Student: The target is a bacterial four-helix bundle protein of the ClbS/DfsB family: MTPKNKDELISEIKKHFTTLRKDLEIFPAQLANRKQLEGQIKDTKASVNNLISYLIGRGDLVLKWERNFETPEELQLPEIGFKWNELGNLAQKFYKDYDHLDFSTLKALLRENNISIIKMLENHTNKELYEKARYTKRTFGRLVQLNTSSPYKNIRSRIRKYLKNTDTKK

The starting design is a 70-residue minibinder: MSPVARRILREYPPAREFLEAIEQLVGSGDRRIVLDEFIDYLAELLKAGKITKAEQVVLVDLARRRHARR

Folding the sequences together gives this model.
């Protein structure tokens, strides 16, 4: 569901993070570095650790954009050195940024990232999030959704598909 | 792809890069962002007189059809 206001946004983020976290908790740690899942670019492979790193990176962007909420002109979006048509390259950067961390550490960082985003959203009004465009022609609430709940849902789907195909026996 | 679209994508490499990204990205959120940013880029080209309105319509239609693919 596409959230239309602050309360729906927070609810959607919490909902999809909760389901993703449940799937990550049952995921076998010994498989977490195997590059056998679909990456952010068609016909590429990524590990679960890569995908968690990607989610942390996208959440970090949201927090960085929010730190410049009153000075949006000082931002280079999506990130310094990357254009919006280079989101695949940006995903590779995020994989590398966290490639020294193990599965347990990455899961903990993702949870901290989610908590920080929710706390940040709670400190904004619905008007600030949904009643005018900011940074781009989208509202900030829409930008947050596209960088949090949307990729949470997408990556959860890839994880579930992988587990089903590896015949983890139920 | 029309001859008009092929020429513009050749003349303006960022336009080709946007379409490639729409086709290659897996996540629906990322694909939506790139589509929206491409449409904005085309509006800038139109405002600058670098493409005509008819050309802008052709490219927006192409981008939306590519976005609609799985």
């Amino acid at each position: 569901m596409t959230p239309k206001n602050k309360d729906e946004l927070i609810s959607e983020i919490k909902k999809h993070f909760t389901t993703l976290r449940k799937d990550l908790e049952i995921f076998p740690a010994q498989l977490a570095n195997r590059k056998q899942l679909e990456g952010q670019i068609k016909d590429t492979k990524a590990s679960v650790n890569n995908l968690i790193s990607y989610l942390i990176g996208r959440g970090d962007l949201v927090l960085k954009w929010e730190r410049n909420f009153e000075t949006p002109e000082e931002l280079q979006l999506p990130e310094i050195g990357f254009k919006w048509n280079e989101l695949g390259n940006l995903a590779q950067k995020f994989y590398k940024d966290y490639d020294h961390l193990d599965f347990s550490t990455l899961k903990a960082l993702l949870r901290e990232n989610n908590i920080s985003i929710i706390k940040m959203l709670e400190n904004h009004t619905n008007k600030e999030l949904y009643e005018k465009a900011r940074y781009t022609k989208r509202t900030f609430g829409r930008l947050v959704q596209l960088n949090t709940s949307s990729p949470y849902k997408n990556i959860r789907s890839r994880i579930r598909k992988y587990l089903k195909n590896t015949d983890t026996k139920k | 792809m029309s001859p008009v679209a092929r020429r513009i994508l050749r003349e303006y490499p960022p336009a080709r890069e946007f379409l490639e990204a729409i086709e290659q990205l897996v996540g629906s959120g990322d694909r939506r962002i790139v589509l929206d940013e491409f449409i904005d880029y085309l509006a800038e080209l139109l405002k600058a007189g670098k493409i005509t309105k008819a050309e802008q319509v052709v490219l927006v239609d192409l981008a939306r059809r590519r976005h609609a693919r799985r």

How does it sit?

Tutor: It uses its second and third helices and the loop between them. Binder F18, L25, I33 and V34 cover target W84 and L87, while Q24 and V26 make backbone hydrogen bonds to target K42 and Q40. Binder D30, D36, E37 and D40 pair with target R58, R138 and K137. All structures and binding changes here are computed by a model, not measured.

Student: The first round combines A21Q and G27D. Binder A21 touches target N85, and G27 grazes target Q40 and N154. Would you call the predicted result a stronger or weaker binder?

Tutor: Stronger, so this becomes the template, the design that further changes build on. Q21 hydrogen-bonds to the backbone of target L87 and G88. D27 hydrogen-bonds to target Q40 and forms a salt bridge with R158. Both plausibly help, but their shares can't be separated.

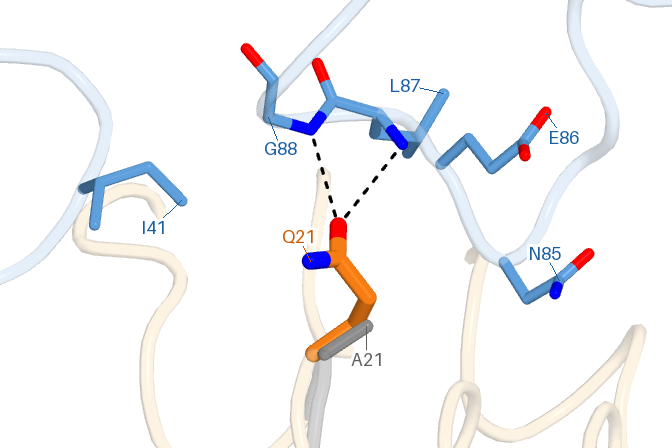
A21Q beside target N85, L87 and G88, with the old side chain gray, the new one orange and target residues blue. Only one of the repeated predictions is pictured each time, with dashes for its possible hydrogen bonds; the text goes by what most predictions agree on, which may be fewer bonds.

Student: Binder E37 lies against target W84 and pairs with R138. Is E37Y predicted to be affinity-enhancing, affinity-reducing or neutral?

Tutor: Affinity-reducing. Tyrosine touches target W84 and T136 but loses the salt bridge. Glutamate's combination of reach and charge seems to suit this spot better.

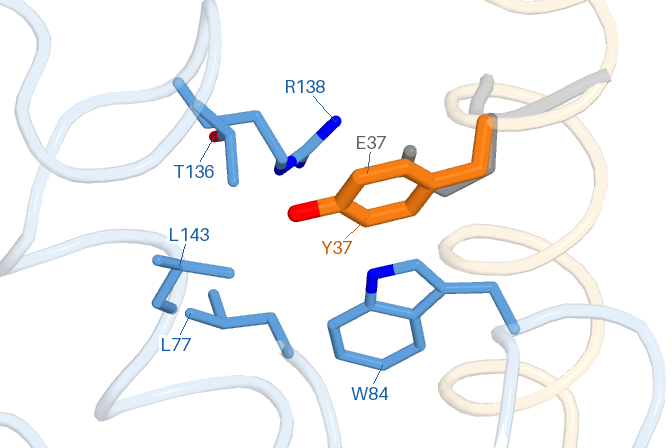
E37Y with target W84, T136 and R138.

Student: Does the modelled binder bind better with E37L, replacing that same partner of W84 and R138?

Tutor: No, far worse. Leucine keeps the W84 contact but cannot pair with R138, and binder Q21 loses its bond to target G88. Hydrophobic contact alone apparently cannot replace glutamate.

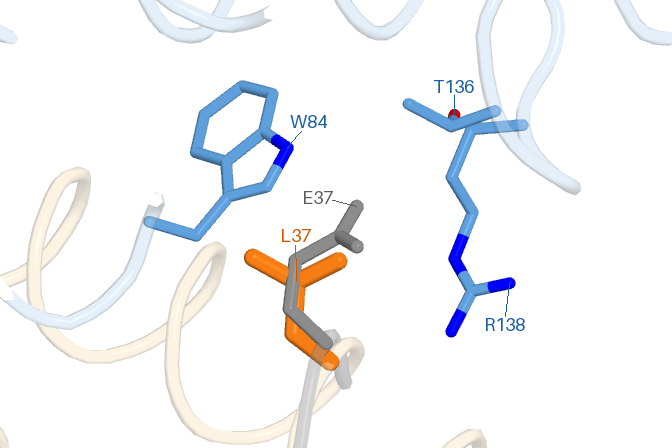
E37L with target W84, T136 and R138.

Student: Binder E17 touches and hydrogen-bonds to target N85. If I introduce E17D, does predicted binding go down?

Tutor: No, it goes up, and E17D joins the template. D17 still touches N85 without that hydrogen bond, while the backbone of binder P14 gains one to N85. The shorter side chain may let the helix settle more favorably.

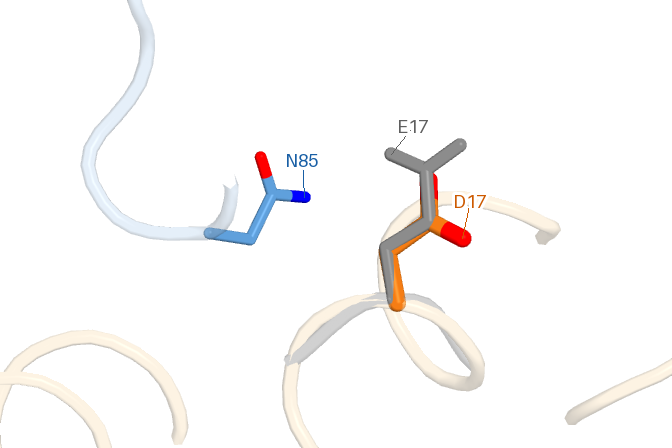
E17D beside target N85.

Student: Next are G29A and E37D together. Binder G29 only brushes target L146, S150 and N154, and E37 meets W84 and R138. Does the model give the target a stronger partner than the template?

Tutor: No, a much weaker one. A29 contacts target L146, while D37 keeps the salt bridge and adds a hydrogen bond to W84. Binder R70 comes near the similarly charged target K42, but the contacts don't clearly explain so large a drop.

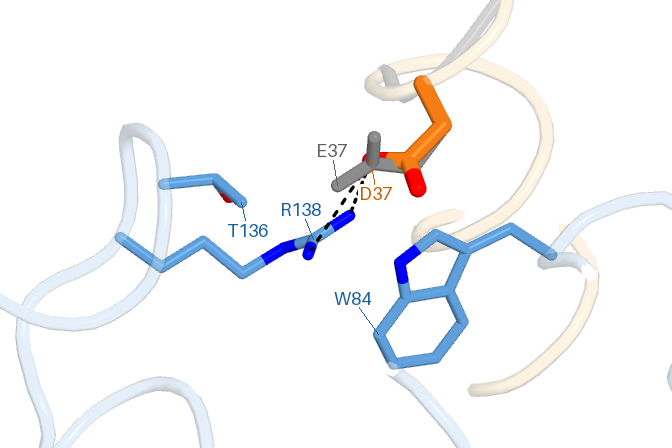
E37D with target W84, T136 and R138.

Student: Binder Q21 touches target N85 and E86 and bonds to the L87 and G88 backbone. Pick the word for Q21E's predicted binding: stronger or weaker?

Tutor: Weaker. Glutamate keeps those contacts, but binder P14 loses its bond to N85. A negative charge beside target E86 may be unwelcome.

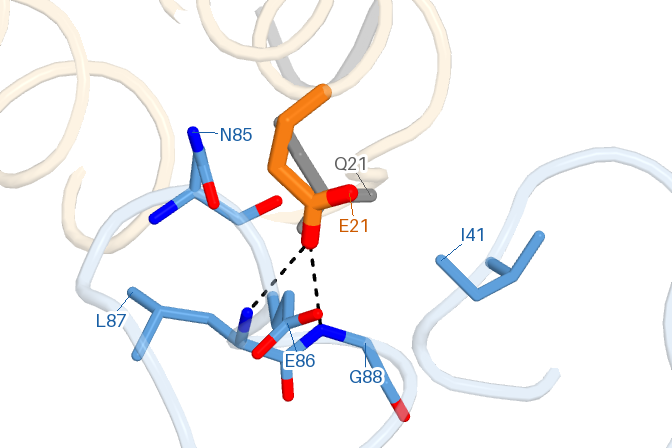
Q21E with target N85, E86, L87 and G88.

Student: Suppose F18A and Q21R are made together. Binder F18 rests against target W84 and N85, and Q21 spans N85 to G88. Is the predicted binder stronger or weaker?

Tutor: Much weaker. A18 loses W84, and R21 bonds to the backbone of N85 instead of L87 and G88. Binder P14 and D17 also let go of N85. Either change could be responsible.

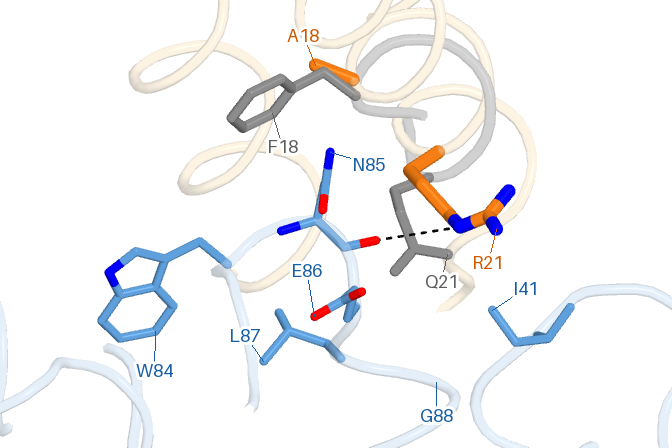
F18A and Q21R with target W84, N85, L87 and G88.

Student: How does the model classify F18R alone, replacing the ring against W84 and N85: enhancing, reducing or neutral?

Tutor: Strongly affinity-reducing. Arginine misses W84 and hardly reaches N85, and the P14 and D17 contacts vanish again. The aromatic ring probably steadies this whole patch.

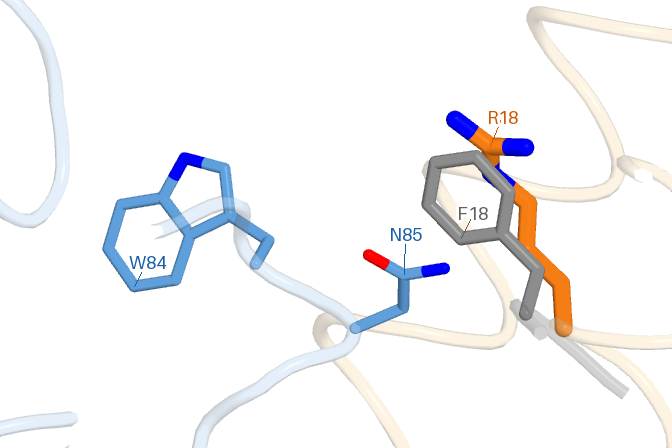
F18R with target W84 and N85.

Student: Now F18N replaces that ring, and D36L replaces a binder aspartate paired with target R138. Is binding predicted to be better?

Tutor: No, far worse. N18 hydrogen-bonds to N85 but leaves W84, and L36 touches R138 without a salt bridge. The blame can't be divided, though every replacement of F18 has lost W84.

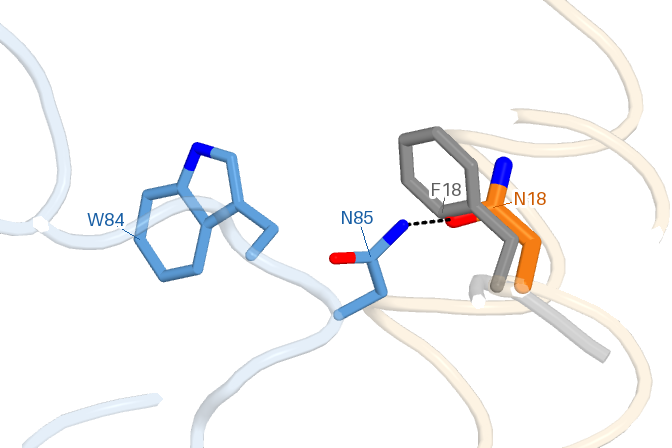
F18N with target W84 and N85.

Student: In the binder's loop, V26 nestles among target E38, Q40, I41 and R158, with a backbone bond to Q40. With V26G, does predicted binding go down?

Tutor: Yes, sharply. The backbone bond survives and another forms to target N154, but the side-chain packing is gone. Glycine probably leaves a gap and loosens the loop.

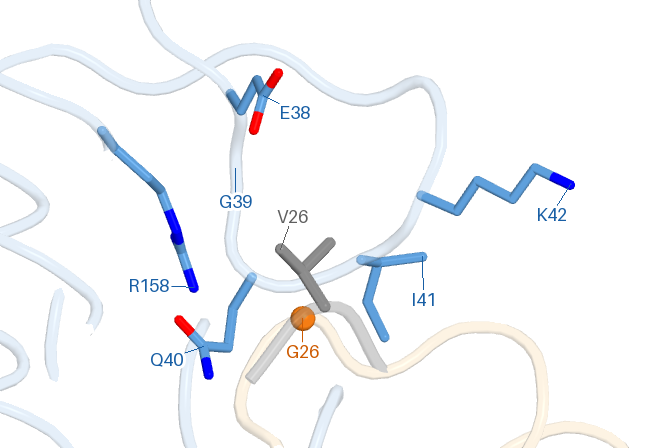
V26G with target E38, Q40, I41 and R158.

Student: Could you check whether V26K, in that same niche, makes a stronger predicted partner than the template?

Tutor: No, a weaker one. Lysine keeps E38 and Q40 and adds a salt bridge to E38, yet loses I41 and R158. Valine's compact, branched shape seems worth more than the new charge pair.

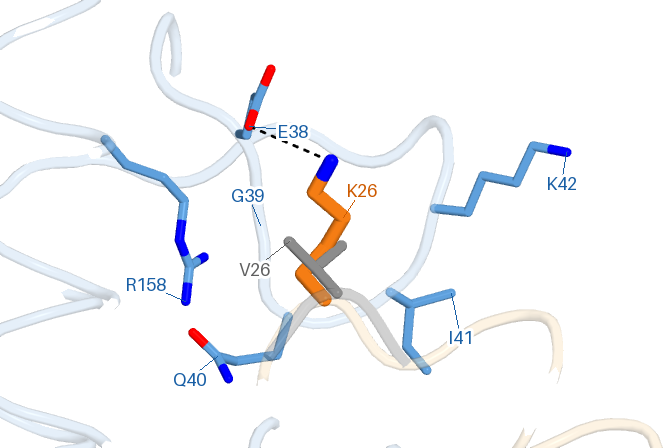
V26K with target E38, Q40, I41 and R158.

Student: Binder D27 bonds to target Q40, touches N154 and pairs with R158. Is D27N stronger or weaker in the model?

Tutor: Weaker. Asparagine retains only the N154 contact. Since it is nearly the same size, the lost negative charge is the likely cause.

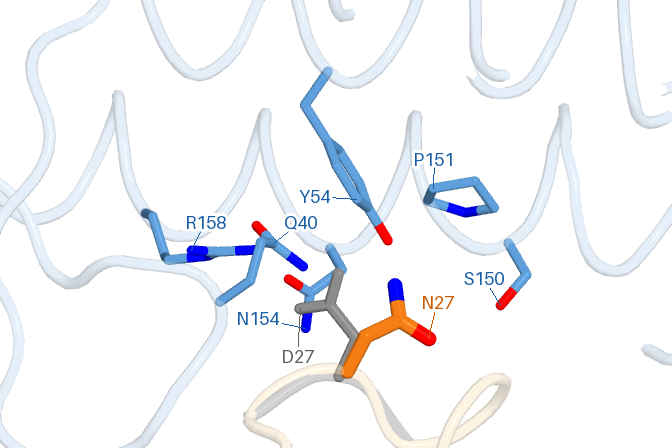
D27N with target Q40, N154 and R158.

Student: Take D27Y with G29A, replacing that aspartate and the glycine near target L146, S150 and N154. Would you expect a stronger or weaker binder?

Tutor: A weaker one, by prediction. Y27 spreads across target Q40, Y54, N154, I155 and R158, and A29 meets L146, S150 and P151. The wider contact may not repay the salt bridges lost between binder D27 and R158, and binder D36 and R138.

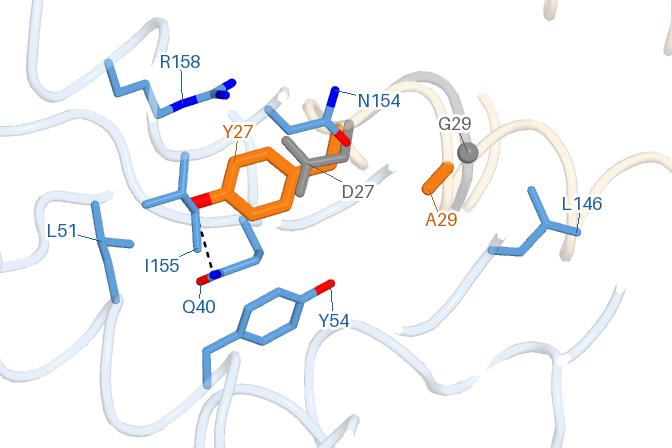
D27Y and G29A with target Q40, Y54, L146, N154 and R158.

Student: Binder Q24 touches target I41 and bonds to the K42 backbone, while D40 pairs with target K137. How would you classify the predicted effect of Q24N with D40N?

Tutor: Affinity-reducing. N24 keeps the backbone bond but loses I41, and N40 trades the salt bridge for a hydrogen bond. Either loss could matter.

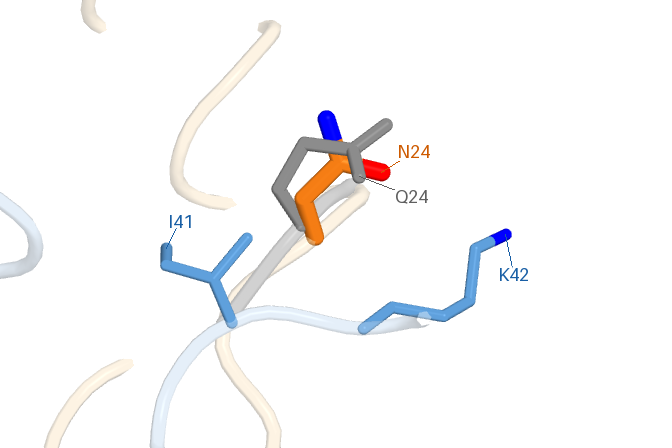
Q24N with target I41 and K42.

Student: Binder P14 bonds to target N85 through its backbone. Does the design bind better with P14K, according to the model?

Tutor: No, far worse. Lysine only skims N85, and the bond disappears. Proline's rigidity may hold the backbone where N85 can reach it.

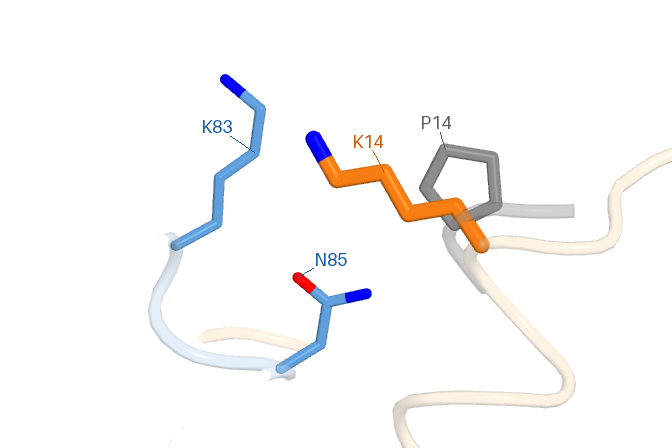
P14K with target K83 and N85.

Student: If I introduce G29A alone, where glycine brushes target L146, S150 and N154, does predicted binding go down?

Tutor: No, it goes up, and the change is kept. A29 fits against target L146 and P151, and binder D27 and S28 gain hydrogen bonds to N154, though D36 loses its salt bridge. The methyl group probably fills a small space and steadies the helix. This suggests that E37D and D27Y caused the losses when paired with G29A.

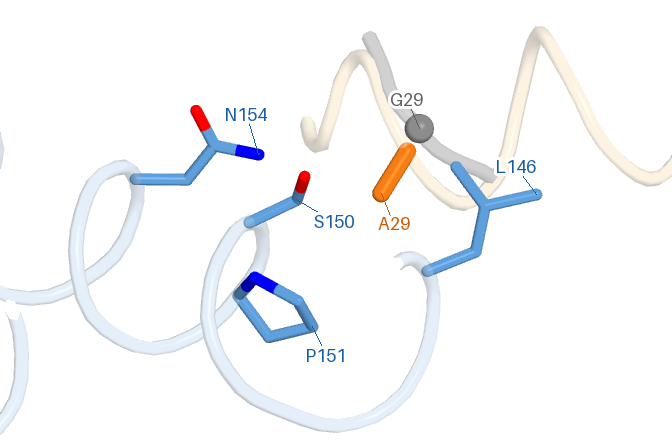
G29A with target L146, S150, P151 and N154.

Student: Which design is best overall?

Tutor: The one carrying E17D, A21Q, G27D and G29A: MSPVARRILREYPPARDFLEQIEQLVDSADRRIVLDEFIDYLAELLKAGKITKAEQVVLVDLARRRHARR

It is predicted to bind far better than the start, with a confidently modelled interface.

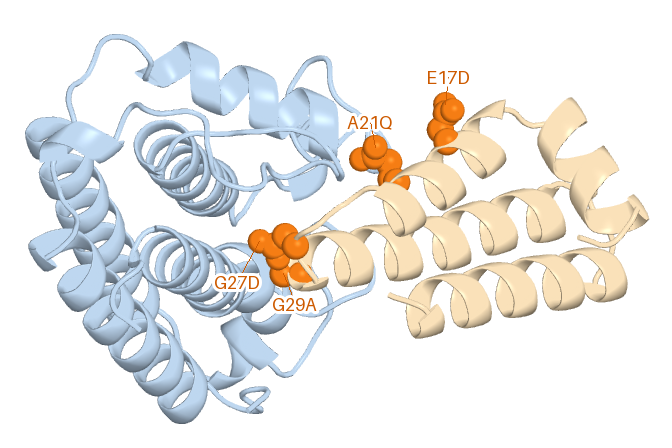
The final complex, with the target pale blue, the binder pale orange and side chains that differ from the start as orange spheres.

Student: So what does this target want from a binder?

Tutor: Around target W84 through G88, the predictions favor aromatic F18, rigid P14, short D17 and a neutral hydrogen-bonding Q21. They favor compact V26 beside target Q40 and I41, and small A29 against L146 and P151. Aspartate is preferred at binder position 27, although the final model shows it bonding to N154 rather than R158. At position 37, glutamate has the length and charge to suit both W84 and R138.

Binder L25, I33 and V34 supply hydrophobic contact, and D30 engages target Y54 and R58, but none of these is tested by a change. Q24 and D40 are tested only together, and that result favors keeping them.

The predictions argue against removing the ring at 18 or the proline at 14, putting a charge at 21, using glycine or lysine at 26, and trading the acids at 27 and 37 for neutral side chains. A new salt bridge or a broader contact is not enough if it displaces a residue that already fits.